Tuning an antibody against a halobacterial acyl-CoA thioesterase

Our target is an acyl-CoA thioesterase from Halobacteria, possibly just one domain of it: MSDYSFTHDVEVRYHDLDPMGHVNNAVYASYFEQARIAYFEEVLDVPVDEIESVLANLEIDFRRPVEMDHDVTVALRVPELGETSIPMEYEVRADGAVAATGETVQVAVDGETKSSRPIPDSWREQIRTFEGL

Our starting binder is an antibody Fv, with heavy and light variable domains: VH: QVQLQESGPGLVAPSQSLSITCTVSGFSRKFYIDNWVRQPPGKGLEWLGMIWSDGSIYYNSALKSRLSISKDNSKSQVFLKMNSLHTDDTARYYCARRASAQKHYWGQGTTLTVSS VL: DIVLTQSPASLSASVGETVTITCRASGNADDYLAWYQQKQGKSPQLLVYYASDLADGVPSRFSGSGSGTQYSLKINSLQPEDFGSYYCQHLDYYSRTFGGGTKLEIK

Backbone model:
């Protein structure tokens, strides 16, 4: 697997935290989503309202807390492509140190029928080029 | 190493207004105070309010009609303002910032005396 | 807002003794409770967060415990530097309420 070539800065907001000052575990999924939306926009040139995919799987591994004062980035990569599925891997980094890792699977869907479909050729080519696949 | 320092007028008359400044220094891109706190002579700690970098502001409900908290990011300063002062408002005033769950930085405090 | 009742209000003890200070919440504090030490003339210092976790640099002779509405701070084998005042604080999204404090004096 290649190193991460895509990163996205994330703002930690007050209501992301529990009252004691750690980012709530569920909020990490929203950080993954922010990075994923940015990846579609910046790598695939697909605006957020035109992303025709559904989340099929989510896994998160927590390593260390994220806090208000941390500079938070999310690294994202696509290690391989399925026929209809786009597995994605994530690292949440707090001041450069890995705070959490995760995986999602996106499935391309037809906007009208909502059924799974093959990954659009343009997405496949752009992902392959960017990730070196 | 975040540092905080309070400054204020020291002595004010009843019915006047107070402004206390908390100056935040050290490396930080985010400016917030999770504790404005006062302590009357010989008494316990009383939480007054907080202000967060995303614009969230909350006050002690018993005092909120007299309190206002604001900040100036360009000067790294947070302001506590209190109107209609009483002699009961005589206290040492602190600001504090929770940098992490396990680290909480406090200023040294500044004394306000309200005396007629 | 949750009201915190600390007890005792004051306590005398000798170096080497073990003491316990309690903090009762008027409702479930959900372990969002901190303990502070304040030495005379100084600013408060964080000891415990999440009810039981020690802050950086706090000696292991301090321990926090409890859940729900009942919380305690225990100090094993008191040292001369442990004398002062102790406060619990409940942290909520909208307020950060202190207990009334416990003054720990040398016997």
């Amino acid at each position: 697997m290649s190193d991460y070539s895509f990163t996205h800065d994330v703002e930690v907001r007050y209501h992301d935290l529990d009252p004691m000052g750690h980012v709530n575990n569920a909020v990490y999924a929203s950080y993954f989503e922010q990075a994923r939306i940015a990846y579609f926009e910046e790598v695939l040139d697909v605006p957020v309202d035109e992303i025709e995919s559904v989340l099929a799987n989510l896994e998160i591994d927590f390593r260390r807390p994220v806090e208000m004062d941390h500079d938070v980035t999310v690294a994202l990569r696509v290690p391989e492509l399925g026929e209809t599925s786009i597995p994605m891997e994530y690292e949440v980094r707090a001041d450069g140190a890995v705070a959490a890792t995760g995986e999602t699977v996106q499935v391309a869907v037809d906007g009208e029928t909502k059924s799974s479909r093959p990954i659009p050729d343009s997405w496949r080519e752009q992902i392959r080029t960017f990730e070196g696949l | 190493q975040v540092q905080l320092q309070e400054s204020g007028p020291g002595l004010v008359a009843p019915s006047q207004s107070l402004s206390i400044t908390c100056t935040v220094s050290g490396f930080s891109r985010k400016f917030y105070i999770d504790n404005w706190v006062r302590q009357p002579p010989g008494k316990g700690l009383e939480w007054l309010g907080m202000i967060w970098s995303d614009g969230s502001i909350y006050y002690n409900s018993a005092l909120k009609s007299r309190l206002s908290i604001s900040k100036d990011n360009s000067k790294s300063q947070v302001f506590l303002k209190m109107n209609s002062l009483h002699t009961d408002d005589t206290a040492r005033y602190y600001c504090a910032r929770r940098a992490s769950a396990q680290k909480h930085y406090w200023g040294q405090g500044t004394t306000l005396t309200v005396s007629s | 807002d949750i009201v915190l009742t600390q007890s005792p209000a004051s306590l005398s003890a000798s170096v080497g003794e073990t003491v316990t200070i309690t903090c009762r919440a008027s409702g479930n504090a959900d372990d969002y409770l901190a303990w502070y030490q304040q030495k005379q003339g100084k600013s408060p210092q964080l000891l415990v967060y999440y009810a039981s976790d020690l802050a950086d640099g706090v000696p292991s002779r301090f321990s926090g415990s409890g859940s729900g509405t009942q919380y305690s701070l225990k100090i094993n084998s008191l040292q001369p530097e442990d004398f002062g005042s102790y406060y619990c604080q409940h942290l909520d999204y909208y307020s950060r309420t202190f207990g009334g404090g416990t003054k720990l004096e040398i016997k």

The site on the target comprises Tyr14, in a helix, and two loop stretches, Leu17 to His22 and Glu67 to Asp69. It offers hydrophobic side chains, such as Pro19 and Met20, alongside acidic ones. Antibody residues are labelled heavy or light and numbered sequentially along each chain. All the structures and binding effects we will discuss come from computation, not laboratory tests. Each trial edits the parent sequence, meaning the best design so far, and is compared with it.

1. We begin with arginine in place of heavy Lys30 and glycine in place of light Asp31. The lysine lies against target Met68 and hydrogen-bonds to its backbone, while the aspartate only grazes target Met20. The predicted binding outcome is a wash, so the parent stays. Arginine reaches additional target backbone at Val12 and His70, but extra contacts need not mean a better design.

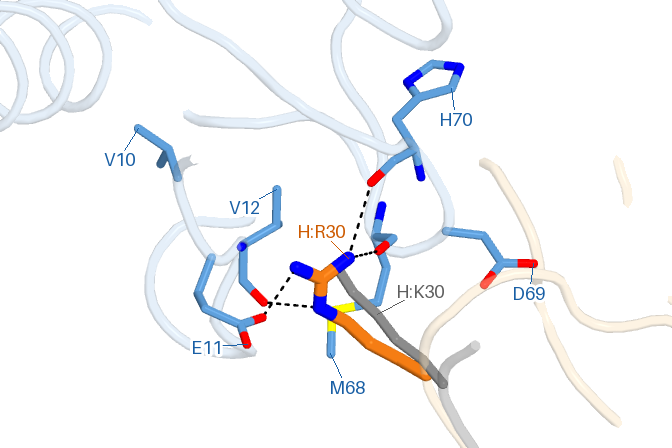
Arginine in place of heavy Lys30 near target Val12, Met68 and His70, with the old side chain gray, the new one orange and target residues blue. These views use one predicted model apiece and draw its polar contacts as dashes; some don't hold up in repeat predictions, and the text doesn't count them.

2. Next come glutamate in place of light Tyr49 and valine in place of light Tyr93. Tyr49, a framework residue, rests on target Met20; Tyr93, in CDR-L3, spreads across target Tyr14, His15 and Leu17 to Pro19. These edits weaken predicted binding and are dropped. Valine keeps only a backbone hydrogen bond to Tyr14, and glutamate puts a charge against hydrophobic Met20. Either could be responsible.

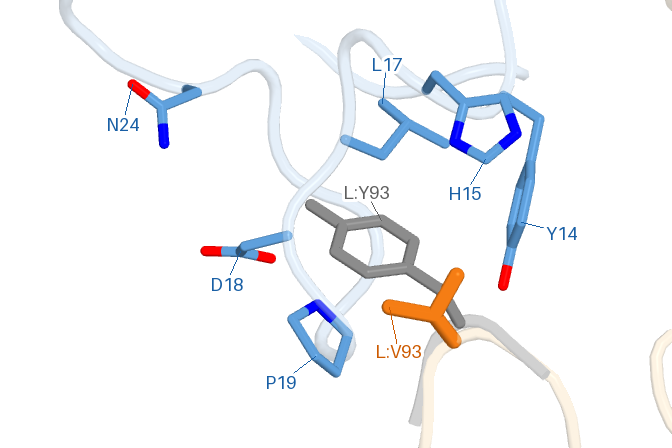
Valine in place of light Tyr93, with target Tyr14, His15 and Leu17 to Pro19.

3. Now take glycine in place of heavy Ser53, a CDR-H2 residue that just brushes target Met68. This variant is predicted to engage the target far less strongly than the parent, and is set aside. The model finds no reliable placement for it. So faint an original contact does not explain the loss, though glycine may loosen the loop in this sequence.

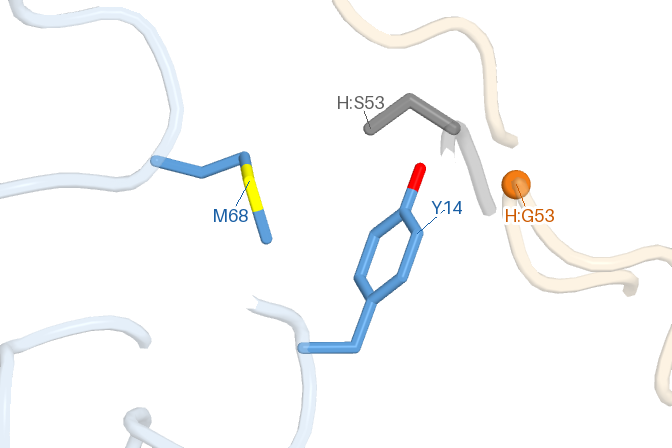
Glycine in place of heavy Ser53, with target Tyr14 and Met68.

4. Here we have histidine in place of light Tyr93, whose broad footprint includes hydrogen bonds to target Tyr14 and the backbone of Leu17. In terms of predicted binding, this is an improvement, and it becomes the parent sequence. Histidine keeps both bonds and most of the packing, giving up only that against Leu17. The smaller ring may fit more comfortably, but the contacts show no clear cause.

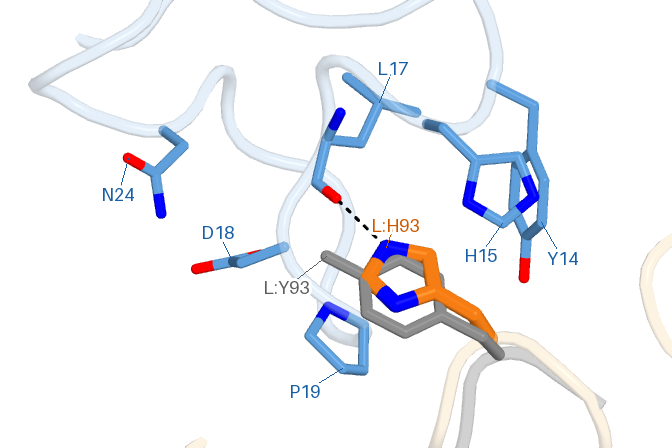
Histidine in place of light Tyr93, with target Tyr14, His15 and Leu17 to Pro19.

5. Consider asparagine in place of heavy Lys30, which in this parent touches target Met68 and hydrogen-bonds to the backbone of Val12. The computed outcome is a loss, and lysine stays. Asparagine bonds to the Met68 backbone instead, while heavy Asp54 and Tyr58 lose contacts with target Tyr14 and His15. Since arginine was tolerated, length or positive charge probably helps here.

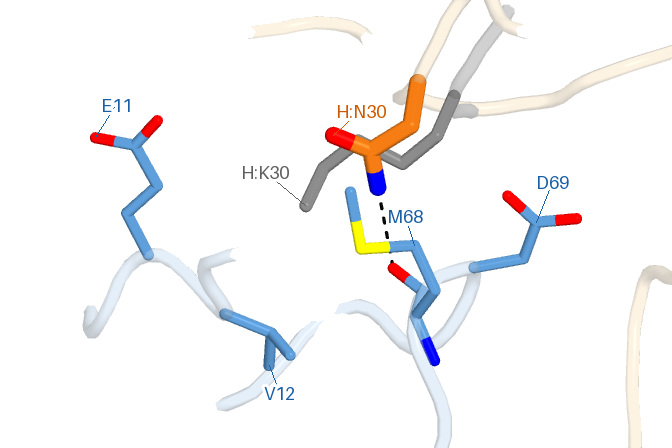
Asparagine in place of heavy Lys30, with target Val12, Met68 and Asp69.

6. In CDR-H3, we put methionine in place of heavy Arg98, which leans on target Met20. The edit strengthens predicted binding and is carried forward. Methionine keeps that contact, and the antibody shifts, with heavy Arg29 leaving target Asp71 to form salt bridges with Glu67 and Asp69. A flexible, uncharged chain plausibly suits Met20 better, although the new pose may contribute too.

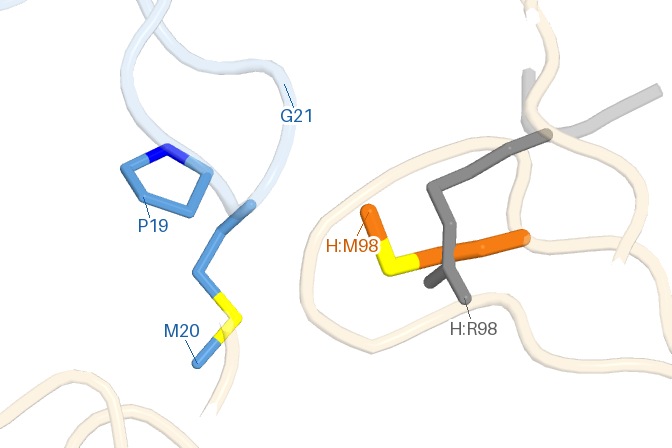
Methionine in place of heavy Arg98, with target Pro19, Met20 and Gly21.

7. This trial pairs glycine in place of heavy Arg29 with aspartate in place of light Tyr32. The arginine makes those salt bridges, and the tyrosine covers target Asp18 and Pro19. The modelled variant engages the target far more weakly than the parent and is discarded. No dependable pose emerges. Removing the salt bridges and placing an acid near Asp18 could each hurt, and we cannot separate them.

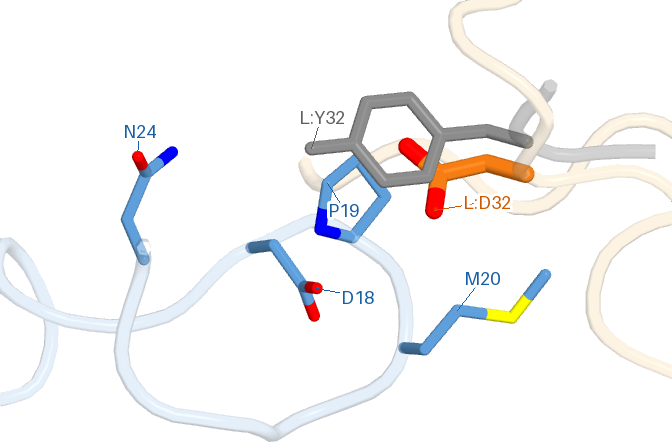
Aspartate in place of light Tyr32, overlaid on the parent's pose, with target Asp18, Pro19 and Met20.

8. Glycine in place of heavy Ser53 returns, now with isoleucine in place of light His93. The serine currently hydrogen-bonds to target Tyr14; the histidine bonds to the backbone of target Leu17 and touches Asp18 and Pro19. For predicted binding, the pair is a step forward, and both edits enter the parent sequence. Isoleucine keeps the packing without the hydrogen bond, and glycine hardly reaches Tyr14. Meanwhile, the backbones of heavy Lys30 and Tyr32 gain bonds to Tyr14, and light Tyr32 gains one to Asp18. Perhaps glycine makes room while isoleucine suits the proline ring, but neither can take sole credit. Recall that this glycine fared very poorly in an earlier sequence, so its effect seems to depend on context.

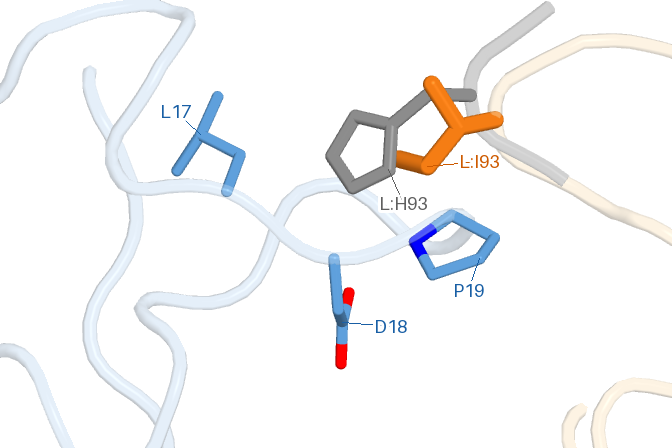
Isoleucine in place of light His93, with target Leu17, Asp18 and Pro19.

9. Next is alanine in place of heavy Ser100, at the fringe of target Met20 and Glu67. The predicted result is a draw, and the parent is unchanged. Alanine makes the same faint contacts, suggesting that the hydroxyl contributes little.

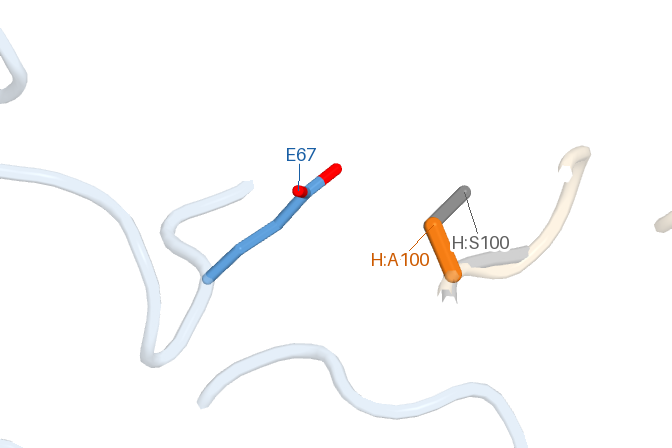
Alanine in place of heavy Ser100, with target Glu67.

10. In CDR-L2, we try asparagine in place of light Asp53, which has no lasting contact with the target. The edit leaves computed binding about where it is and is not kept. Asparagine makes no stable contact either, so the charge is probably too remote to matter.

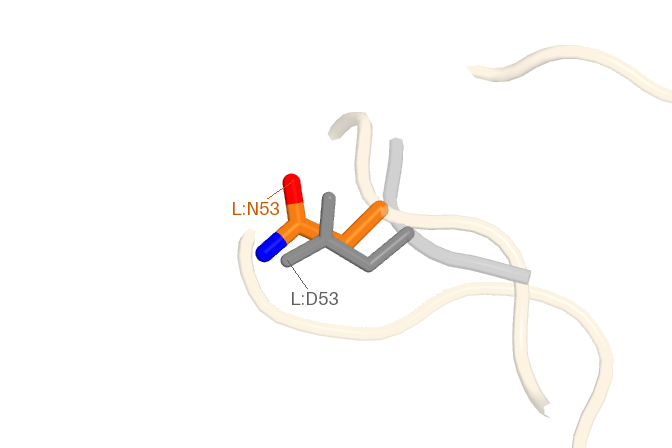
Asparagine in place of light Asp53, with no target residue near enough to draw.

11. Now we put phenylalanine in place of both heavy Met98, which meets target Met20, and light Ile93, which meets target Asp18 and Pro19. The variant is expected to bind less strongly than the parent, which we retain. Both rings keep those partners, and Phe93 adds Leu17. However, light Tyr32 loses its bond to Asp18, and light Tyr49 leaves Met20. One or both rings may be crowding their neighbors.

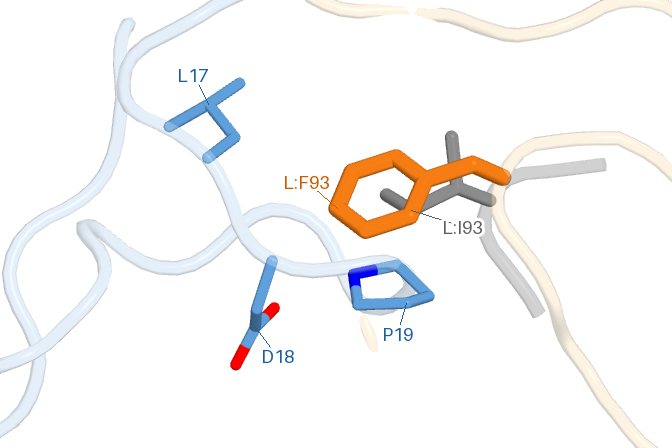
Phenylalanine in place of light Ile93, with target Leu17, Asp18 and Pro19.

12. Take glutamate in place of heavy Gln102, a CDR-H3 residue with no consistent target partner. In predicted binding, this is neither a gain nor a loss, so glutamine remains. The new acid comes near target Glu67, but any repulsion seems small, perhaps because the side chain can turn toward solvent.

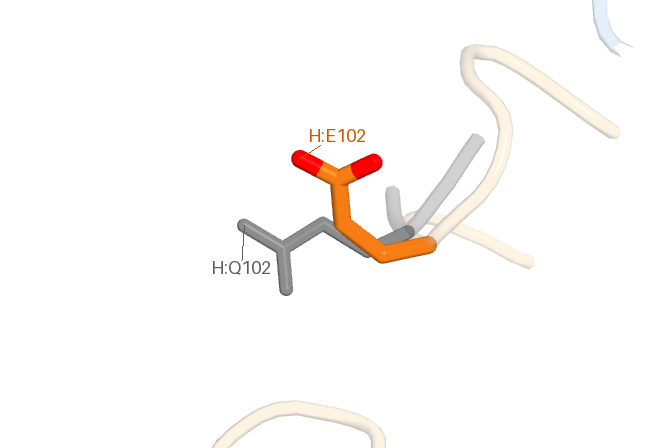
Glutamate in place of heavy Gln102, with no target residue within drawing range.

13. Here alanine in place of heavy Ser100 joins asparagine in place of light Asp53. The serine skims target Met20 and Glu67, and the aspartate stands clear. The computed outcome is essentially a tie, and the parent stands. Neither position gains a partner, and light Leu91 loses touch with Met20 at no evident cost.

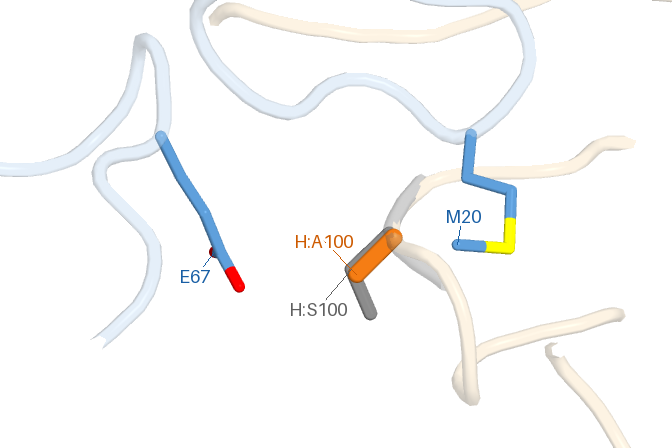
Alanine in place of heavy Ser100, with target Met20 and Glu67.

14. We turn to aspartate in place of light Ile93, which sits against target Asp18 and Pro19. This edit greatly weakens predicted binding and is rejected. Aspartate moves over to target Arg13, Tyr14 and His15, making new hydrogen bonds, while heavy Arg29 loses target Asp69 and heavy Lys30 loses Met68. Repulsion from Asp18 likely pushes the acid away, disturbing contacts across the interface.

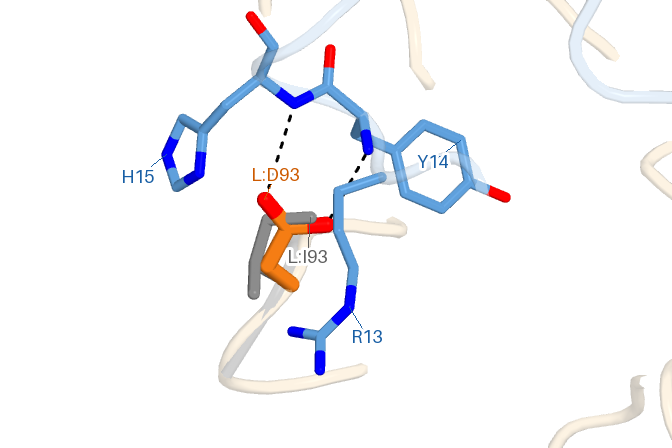
Aspartate in place of light Ile93, with the parent overlaid on the variant's pose beside target Arg13, Tyr14 and His15.

15. This trial combines alanine in place of heavy Ser100 with glutamate in place of heavy Gln102. The serine lightly touches target Met20 and Glu67; the glutamine holds nothing steadily. The variant is modelled to engage the target about as strongly as the parent, so neither edit is adopted. Alanine grazes only Met20, and glutamate again approaches Glu67. Both positions appear peripheral.

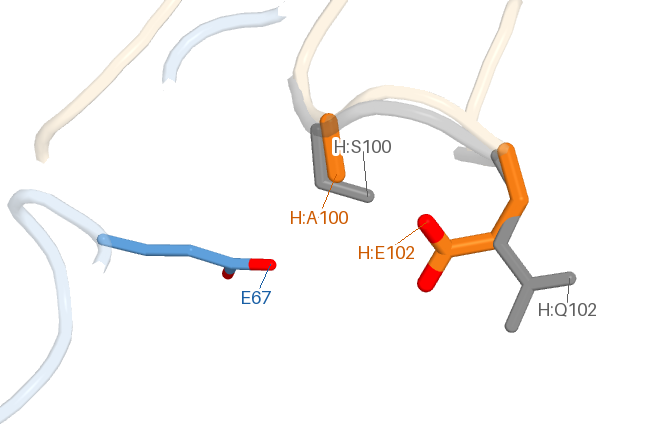
Alanine in place of heavy Ser100 and glutamate in place of heavy Gln102, with target Glu67.

16. Next we have histidine in place of heavy Arg29 and phenylalanine in place of light Ile93. The arginine pairs with target Glu67 and Asp69, and the isoleucine contacts target Asp18 and Pro19. For predicted binding, this is a step backward, and the parent stays. Histidine, shorter and mostly uncharged, touches Asp69 but forms no salt bridge, while phenylalanine again extends to Leu17. The lost charge, the added bulk or both could explain it.

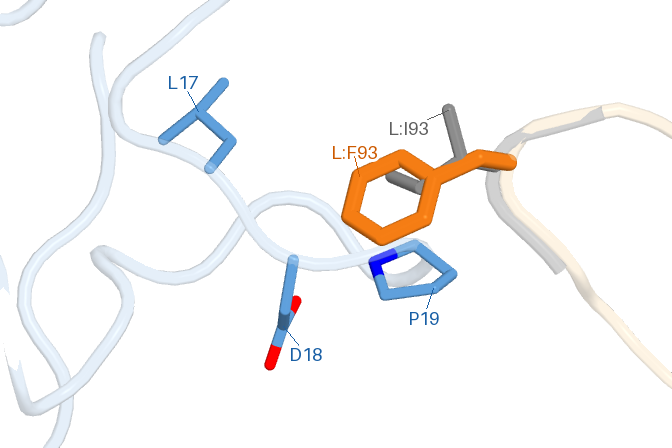
Phenylalanine in place of light Ile93, beside target Leu17, Asp18 and Pro19.

17. In CDR-L3, consider histidine in place of light Arg96, which hydrogen-bonds to the backbone of target Pro19. The predicted outcome is a loss, so arginine is kept. Histidine holds no persistent contact, most likely because it is too short to reach that carbonyl.

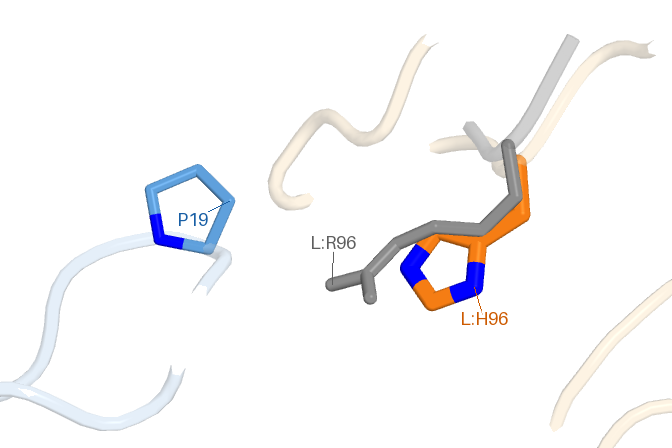
Histidine in place of light Arg96, with target Pro19.

The best design overall is the one from trial 8: VH: QVQLQESGPGLVAPSQSLSITCTVSGFSRKFYIDNWVRQPPGKGLEWLGMIWGDGSIYYNSALKSRLSISKDNSKSQVFLKMNSLHTDDTARYYCARMASAQKHYWGQGTTLTVSS VL: DIVLTQSPASLSASVGETVTITCRASGNADDYLAWYQQKQGKSPQLLVYYASDLADGVPSRFSGSGSGTQYSLKINSLQPEDFGSYYCQHLDIYSRTFGGGTKLEIK

It carries glycine in place of heavy Ser53, methionine in place of heavy Arg98 and isoleucine in place of light Tyr93. Its predicted binding is far better than that of the starting design, although confidence in the modelled interface is only moderate.

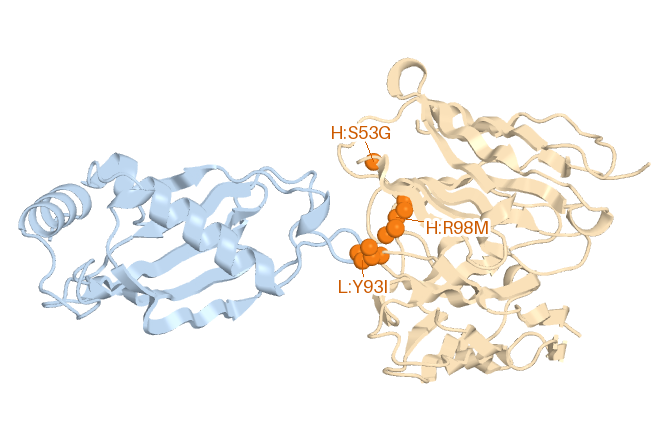
The whole final complex, with the target pale blue, the binder pale orange and side chains that differ from the start as orange spheres.

So what does this target want? The predictions favor uncharged packing around target Met20, supplied by heavy Met98 and Ala101 and light Tyr32, Tyr49, Tyr50 and Leu91. At target Asp18 and Pro19, they favor a medium-sized, uncharged residue at light 93, such as isoleucine or histidine, and a long hydrogen-bond donor like arginine at light 96. Target Tyr14 is held by heavy Phe31, Trp52 and Asp54 and by nearby heavy-chain backbone. Toward target Glu67 to Asp69, long basic side chains at heavy 29 and 30 appear to be preferred, though the evidence for 29 comes from paired edits.

The predictions argue most clearly against an acid at light 93 and against shortening heavy 30 or light 96. Paired edits also counsel caution with acids at light 32 and 49, and with phenylalanine at heavy 98 or light 93. Glycine at heavy 53 is favored only in the context where it arrived, while heavy 100, heavy 102 and light 53 tolerate the modest changes tried without any predicted gain.